Ferritin minibinder: record of successive substitutions

Target: ferritin, a protein that stores iron; the sequence used may be one domain of it.

Target sequence: MKDLLRHRTSLKEEIEILLNNQVKMEAEASAKYLAMASWCDRNGYLKSSAYFLRQADEEREHMMKIFNYILTVGGTAISPEVPAVKQEYPTFRSVFETALQSEISVTQSINRIVTASRKEEDYATEAFLDWFVKEQVEEEDNARRTLELFDVIGEEGTGRYFIDKEIGKLNGGDA

Starting binder, 64 residues, the first template: REILDDDATEADIIRAGYDILGDDGWQLRIFGDVYDYAKENLPEDEFFERMREVLERFRKLKSR

The two are predicted to dock like this:
């Protein structure tokens, strides 16, 4: 029975496993951004909270893009378990440092799947992932830009609320 | 080299901003937002001091 289902797709089991692990990672990224939004809200950074809510929605879109690709190529897409995510941050800046590190981890994970897809001669999956490879360049650049605000403006005194306002303008946010 | 002389005018600040940041539209926009806020909300001597500080921070950032 299992062998008959496998004959209906060219997607190799190893690549299917990696893609399902990536679905989980994107779901976890969305949950991390929700936690960051909540932290910002309860600490009075309301514009950054709205920004992270938008980021959470985008990570869910990334999750769905991979989930639907797995279905399209005849694989079994698995609804992921999402583990508990960090809820407390020592400083306003540390939220964005964590966000940058999370984006770097996603980039590294995508690159590992690209390598595995090449090794297995799965060129359809490599081509599909090209979108994510390009997207991560922009995601990391945007994350670095948020940290530039802290470097230039400084979070002392009223500076932190100026930073919050500038972050609120990012990714389709209102001024 | 000093970005702004002791006698710097607002025009000197704007020129320095374009000289340092003109190749980066995002950084130039942030500089403009800082300029507008500082000009509206700070006494003149504090405005010039803040703009010197911010220009120095941008120059340091761009030298990395």
């Amino acid at each position: 029975m299992k062998d008959l289902l496998r004959h209906r797709t060219s997607l190799k089991e190893e690549i299917e496993i990696l893609l399902n692990n990536q679905v989980k990672m994107e779901a976890e990224a969305s949950a991390k951004y929700l936690a960051m939004a909540s932290w910002c809200d309860r600490n009075g950074y309301l514009k950054s909270s709205a920004y992270f809510l938008r980021q959470a929605d985008e990570e869910r879109e990334h999750m769905m893009k991979i989930f639907n690709y797995i279905l399209t190529v005849g694989g079994t897409a698995i609804s992921p378990e999402v583990p508990a995510v960090k809820q407390e941050y020592p400083t306003f800046r540390s939220v964005f440092e964590t966000a940058l590190q999370s984006e770097i981890s996603v980039t590294q994970s995508i690159n590992r799947i690209v390598t595995a897809s090449r090794k297995e001669e799965d060129y359809a999956t490599e081509a599909f992932l090209d979108w994510f490879v390009k997207e991560q360049v922009e995601e990391e650049d945007n994350a670095r830009r948020t940290l530039e605000l802290f470097d230039v403006i400084g979070e002392e005194g009223t500076g932190r609320y100026f930073i919050d306002k500038e972050i609120g303008k990012l990714n389709g946010g209102d001024a | 080299r000093e970005i702004l002389d002791d006698d710097a005018t607002e025009a000197d600040i704007i020129r320095a901003g374009y000289d340092i940041l003109g190749d980066d539209g995002w950084q130039l926009r942030i500089f403009g937002d800082v300029y507008d806020y500082a000009k509206e909300n700070l006494p003149e001597d504090e405005f010039f001091e803040r703009m010197r500080e911010v220009l120095e921070r941008f120059r340091k950032l761009k030298s990395r």

Every structure and binding outcome below was computed, not measured, and would need confirmation at the bench.

1. The first step combined W26F + I30V + V34I, all on helix 2 of the binder. In the template, Trp26 lay against target Arg145, Glu148 and Leu149; Ile30 touched target Leu149 and Glu166; Val34 met target Phe162. Predicted binding strength for the W26F + I30V + V34I variant seemed higher than for the template, so all three substitutions were carried forward. Phe26 kept Arg145 and Leu149, gave up Glu148 and reached Leu170. Val30 kept only Leu149, while Ile34 held Phe162 and added Ile153. The larger side chain at 34 probably helped fill a nonpolar patch, though the three effects could not be separated.

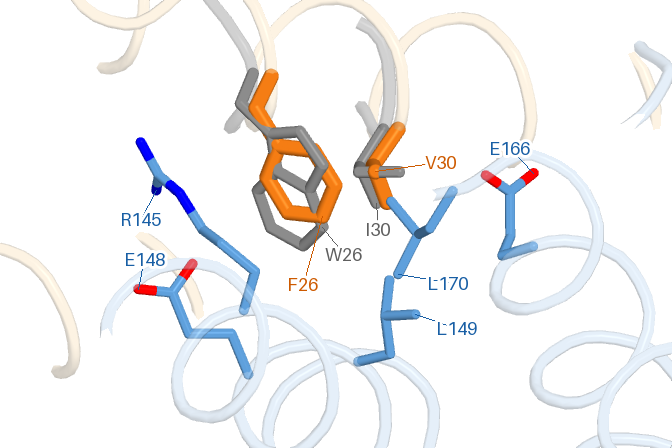
Close-up of W26F and I30V, with the old side chains gray, the new ones orange, and target residues Arg145, Glu148, Leu149, Glu166 and Leu170 blue. In every panel, a dashed line is a polar contact in that particular model; the text goes by what most predictions agree on, which may be fewer bonds.

2. The next step was I34N + F58M. Ile34, on helix 2, sat against target Ile153 and Phe162; Phe58, on helix 3, covered target Val152. Entry for the I34N + F58M variant, by prediction. Verdict: badly impaired binder. The template stayed as it was. The model gave no dependable placement for this variant, so new contacts could not be read. A polar Asn facing Ile153 and Phe162 was a plausible cause, but the pair did not isolate it from Met58.

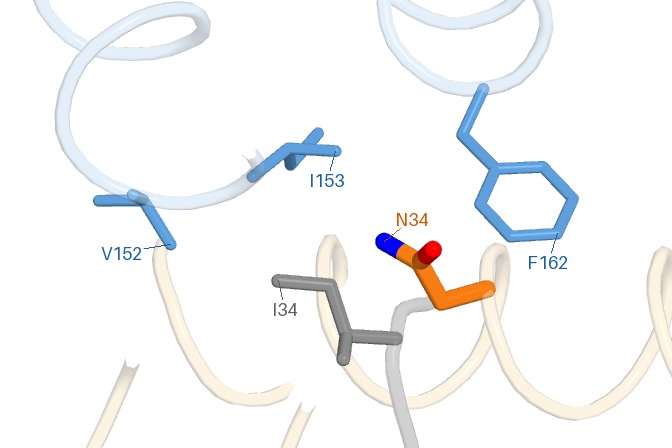
Close-up of I34N, with target residues Val152, Ile153 and Phe162.

3. This step paired V30H with V54M. Val30, on helix 2, rested on target Leu149. Val54, on helix 3, made only marginal contact with target Val152. If V30H + V54M were made, binding to the target would probably be severely compromised, according to the prediction, and the template was kept. Again the binder could not be placed with confidence. Polar His30 probably suited the nonpolar Leu149 less well than valine did, though Met54 may have contributed.

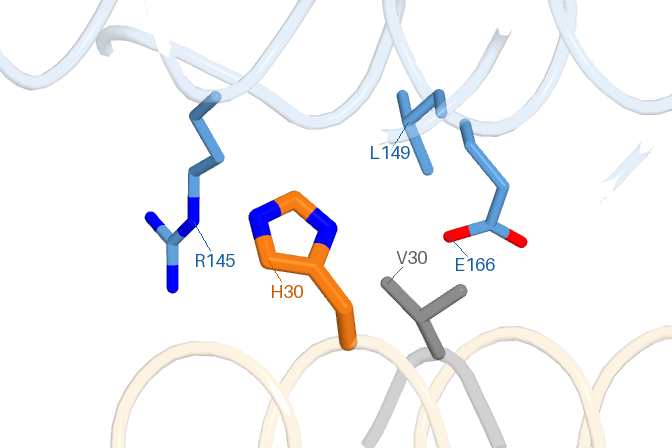
Close-up of V30H, with target residues Arg145, Leu149 and Glu166.

4. Two helix 2 residues changed together here: Q27L + Y37E. Gln27 hydrogen-bonded to target Glu148, and Tyr37 lay against target Phe162. Predicted engagement of the target by the Q27L + Y37E variant intensified, and it became the new template. Leu27 only grazed Arg145 and Glu148, and Glu37 still touched Phe162. Elsewhere, binder Arg57 lost its hydrogen bond to the backbone of target Val152. The contacts, which if anything thinned, did not explain the gain.

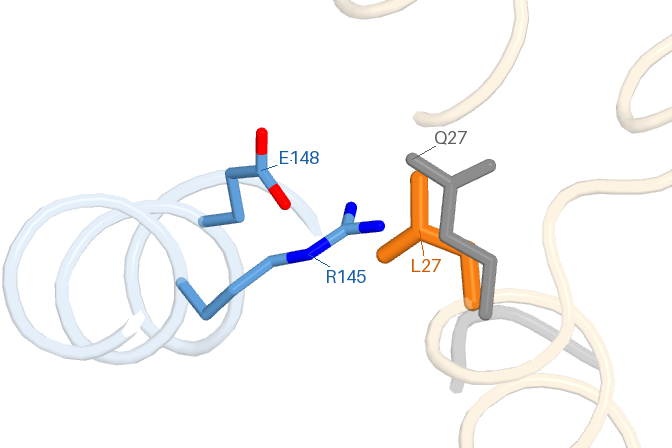
Close-up of Q27L, with target residues Arg145 and Glu148.

5. The step was R29L + I34V, both on helix 2. Arg29 formed a salt bridge with target Glu166, although its charge also sat near that of target Lys169. Ile34 covered target Ile153 and Phe162. The R29L + I34V variant was scored against the template, and its predicted binding was judged much worse. The template did not change. Leu29 had no steady partner on the target, and Val34 kept Phe162 but lost Ile153. Loss of the charge pairing with Glu166 probably hurt, with the smaller residue at 34 a possible second cause.

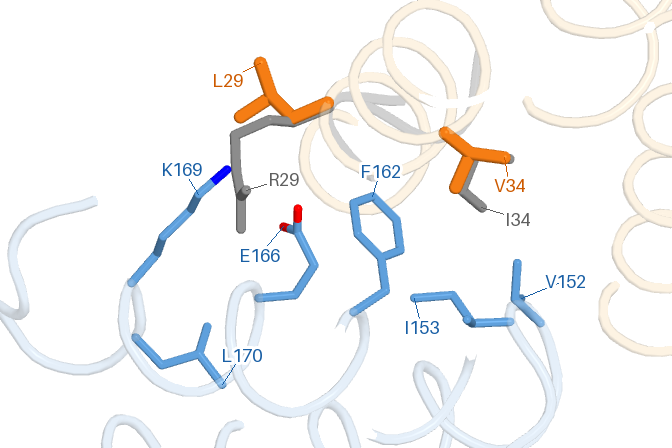
Close-up of I34V and R29L, with target residues Val152, Ile153, Phe162, Glu166, Lys169 and Leu170.

6. Three substitutions were made at once: V30P + D33E on helix 2 and F58W on helix 3. Val30 touched target Leu149. Asp33 bridged to target Lys169 while lying against target Glu166, a residue of like charge. Phe58 covered target Val152. Predicted binding strength for the V30P + D33E + F58W variant seemed far lower than for the template, which was retained. No trustworthy pose emerged. Proline tends to break helices, so Pro30 was a likely contributor, but the other two changes could not be cleared.

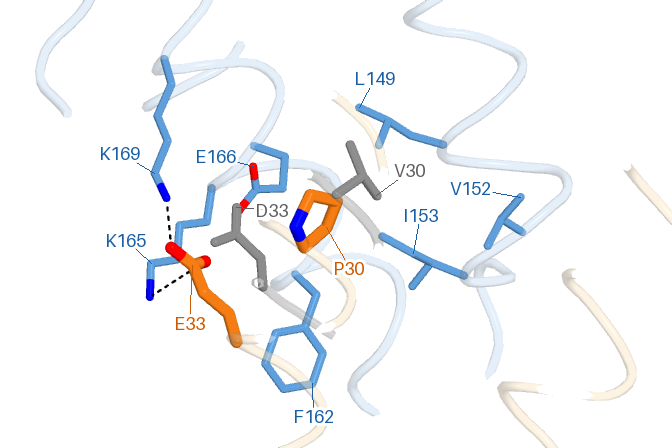
Close-up of D33E and V30P, with target residues Leu149, Val152, Ile153, Phe162, Lys165, Glu166 and Lys169.

7. D24Y + V30M came next. Asp24, in the loop before helix 2, formed a salt bridge with target Arg145, and Val30 rested on target Leu149. Entry for the D24Y + V30M variant, by prediction. Verdict: strongly impaired binder. The template stood. The predicted arrangement was too uncertain to assign contacts. Tyrosine carries no negative charge to pair with Arg145, which may account for part of the drop; the share due to Met30 was unknown.

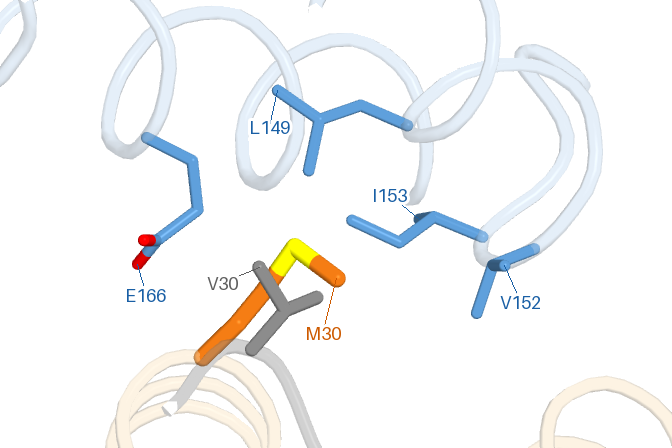
Close-up of V30M, with target residues Leu149, Val152, Ile153 and Glu166.

8. This step joined F26L + E37Q + R64D. Phe26 lay against target Arg145 and Leu149, and Glu37 against target Phe162; both belong to helix 2. Arg64, at the chain's end, had no steady contact with the target. If F26L + E37Q + R64D were made, the prediction was that binding would probably be heavily compromised, so the template was left alone. The variant's position on the target was unresolved. Leucine lacks the aromatic ring of Phe26, one possible reason among three simultaneous changes.

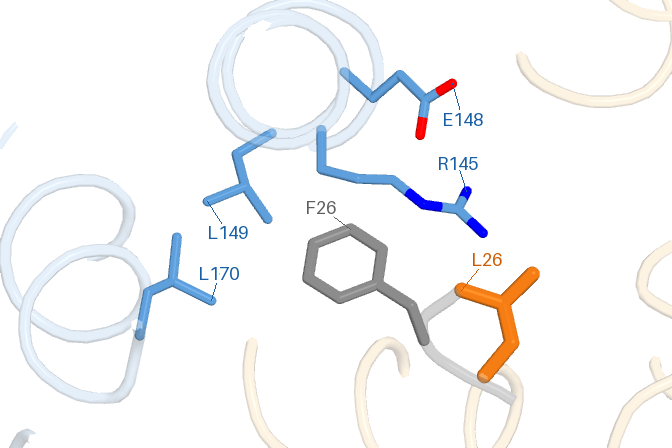
Close-up of F26L laid onto the earlier design's pose, with target residues Arg145, Glu148, Leu149 and Leu170.

9. A single substitution, E37I, was tried on helix 2. Glu37 touched target Phe162. Predicted engagement of the target by the E37I variant waned, and the template was unchanged. Ile37 met the same Phe162, so the listed contacts did not explain the loss. With no other edit present, the decline belonged to this position: a nonpolar side chain beside an aromatic one was not enough to make a better fit.

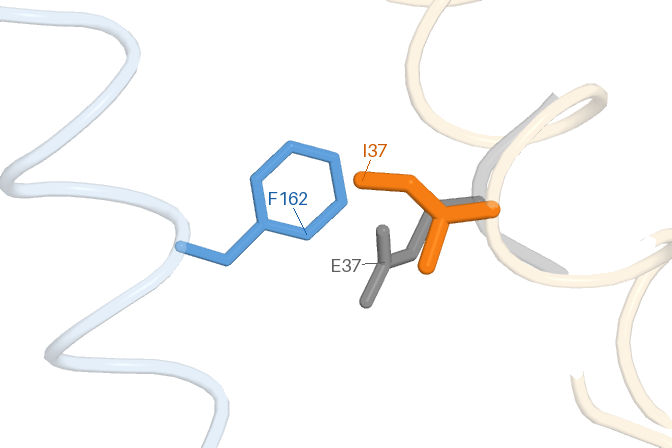
Close-up of E37I, with target residue Phe162.

10. Y18R was also made alone. Tyr18 sits on helix 1 of the binder and had no steady contact with the target. The Y18R variant was scored against the template, and its predicted binding was judged better. Arg18 entered the template. It, too, made no steady contact with the target, so the improvement could be credited to the substitution but not to any visible interaction.

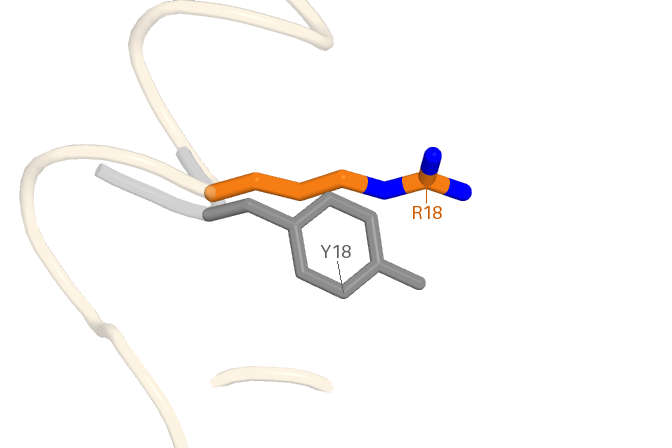
Close-up of Y18R, with no target residue close enough to be drawn.

11. The step was D33M + L61V. Asp33, on helix 2, bridged to target Lys169 and lay against target Phe162 and Glu166, the latter of like charge. Leu61, on helix 3, touched target Glu148. Predicted binding strength for the D33M + L61V variant seemed far lower than for the template, which remained in place. Met33 kept Phe162 and Glu166, and Val61 touched Glu148, Asp151 and Val152. Leu27 gained Glu148 and Val30 gained Ile153, but Glu37 lost Phe162 and Arg50 lost its hydrogen bond to the backbone of Ile153. Losing the charge pairing with Lys169 was a probable cause, not an isolated one.

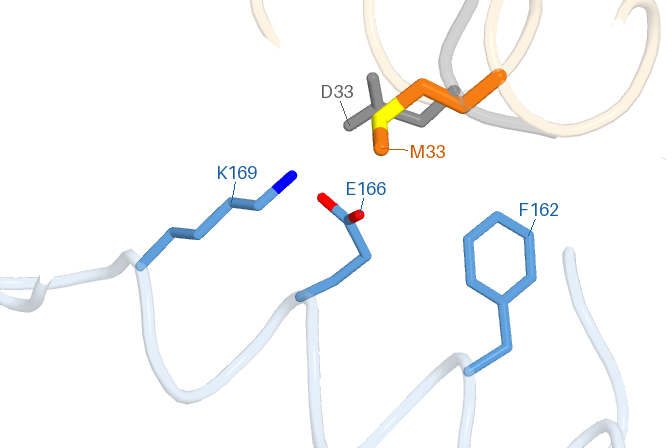
Close-up of D33M, with target residues Phe162, Glu166 and Lys169.

12. D33P + F58Y followed. Asp33 had the contacts just described, including the salt bridge with target Lys169, and Phe58 covered target Val152. Entry for the D33P + F58Y variant, by prediction. Verdict: severely impaired binder. The template was kept. No reliable pose was available. Pro33 could neither supply the negative charge nor sit easily within a helix, a likely reason, although Tyr58 was changed at the same time.

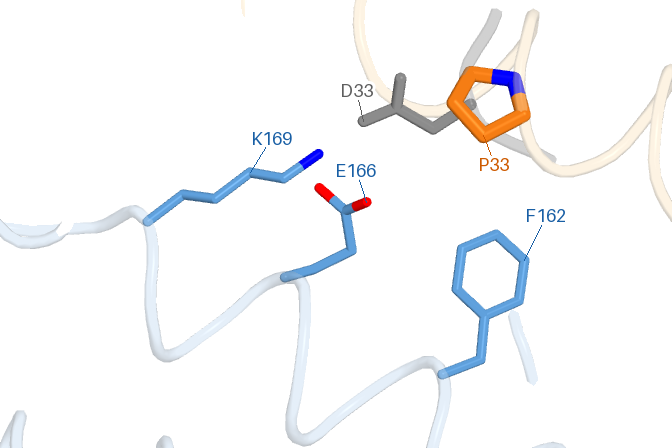
Close-up of D33P, with target residues Phe162, Glu166 and Lys169.

13. V30F was paired with R57E. Val30 rested on target Leu149. Arg57, on helix 3, touched target Val152, hydrogen-bonded to the backbone of target Ile153 and formed a salt bridge with target Glu156. If V30F + R57E were made, binding would probably be greatly compromised, by prediction, and the template held. The model offered no firm placement. Glu57 would have set a negative charge where Arg57 had paired with Glu156, a probable source of trouble; Phe30 remained a second suspect.

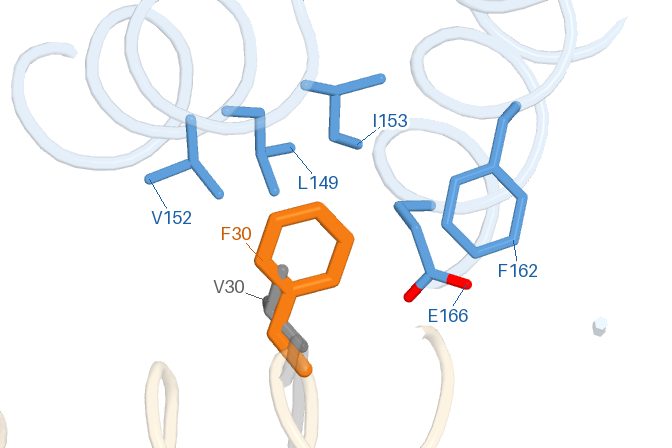
Close-up of V30F, with target residues Leu149, Val152, Ile153, Phe162 and Glu166.

14. This step combined D36H + F58M. Asp36, on helix 2, had no steady contact with the target, while Phe58 covered target Val152. Predicted engagement of the target by the D36H + F58M variant intensified, and both substitutions joined the template. His36 still had no target partner. Met58 kept Val152, and Arg57 regained its hydrogen bond to that residue's backbone. Flexible, nonpolar Met58 evidently could be accommodated, which made Asn34 the likelier culprit in step 2. The gain itself could not be divided between the two edits.

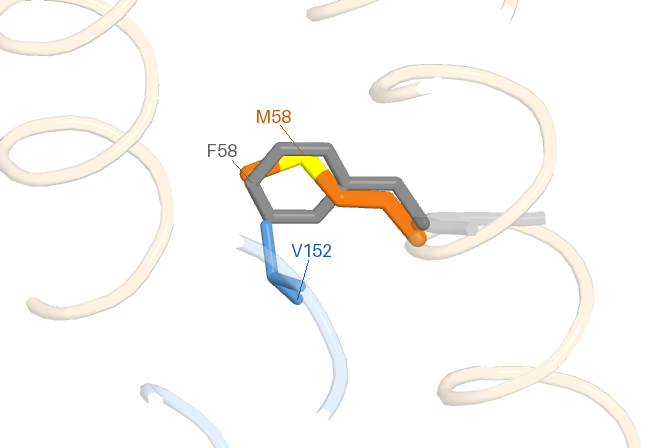
Close-up of F58M, with target residue Val152.

15. L42K + E49A + K62M changed a loop residue and two helix 3 residues. None of Leu42, Glu49 or Lys62 had steady contact with the target. The L42K + E49A + K62M variant was scored against the template, and its predicted binding was judged much worse. The template stayed. The binder adopted a different pose, in which Met62 touched target Leu18 and Arg112; Lys42 and Ala49 remained without partners. Exposed, nonpolar Met62 may have favored the shifted pose, but the trio left this unproven.

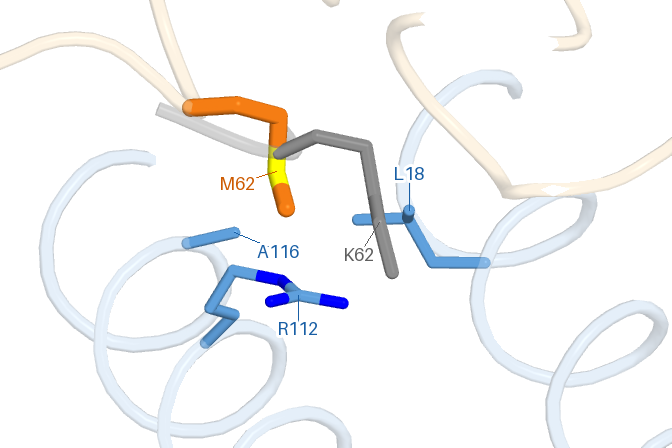
Close-up of K62M, with the old binder laid onto the new pose and target residues Leu18, Arg112 and Ala116.

16. The step was G32A + L42K + E46A. Gly32 on helix 2, Leu42 in the loop and Glu46 on helix 3 all lacked steady contact with the target. Predicted binding strength for the G32A + L42K + E46A variant seemed about level with that of the template, which was not replaced. Ala32, Lys42 and Ala46 made no steady contacts either, which fits the small effect. Lys42 was thus less likely to have caused the large loss in step 15.

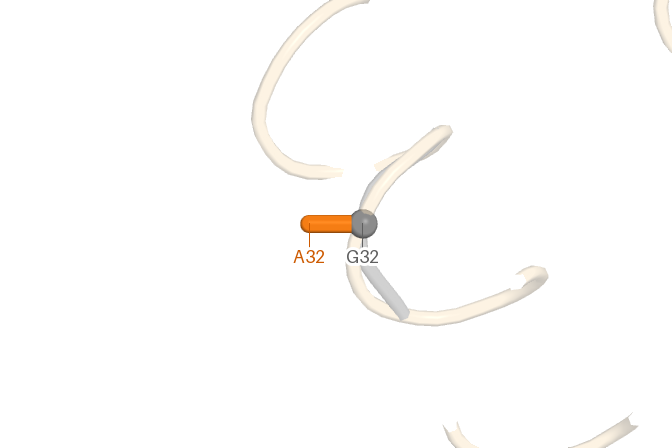
Close-up of G32A, with no target residue close enough to be drawn.

The overall best design was therefore the template from step 14, predicted to bind far better than the starting binder.

Final binder: REILDDDATEADIIRAGRDILGDDGFLLRVFGDIYHEAKENLPEDEFFERMREVLERMRKLKSR

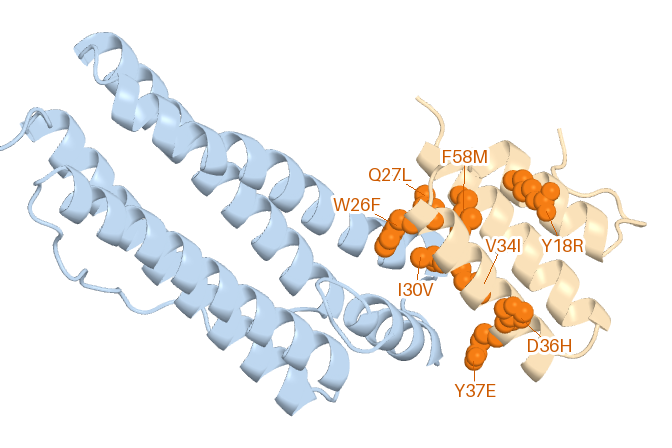
The whole final complex, with the target pale blue, the binder pale orange, and side chains that differ from the start shown as orange spheres.

What this target wants from a binder

The predictions favor a helix 2 that sets small and medium nonpolar side chains among well-placed charges. Position 26 favored an aromatic residue against Arg145 and Leu149. Position 30 favored compact valine near Leu149: His, Pro, Met and Phe all appeared in much weaker variants, though never alone. Position 34 favored isoleucine, over Ile153 and Phe162, with Asn and Val both in losing pairs.

Charge mattered around this core. The predictions favor keeping Asp24 for Arg145, Arg29 for Glu166, Asp33 for Lys169 and Arg57 for Glu156, since every variant that replaced one of them lost heavily, always with other edits present. At 37, glutamate was favored over isoleucine, the one contact position tested alone.

On helix 3, Met58 suited Val152, while Trp and Tyr appeared only in losing combinations. Arg50 and Arg57 held the backbone near Val152 and Ile153, and Leu61 touched Glu148. The advice is to avoid proline within helix 2, polar residues at 30 and 34, and lost or reversed charges at the salt bridges. Positions away from the target also deserve trials: Y18R helped for reasons the contacts did not show.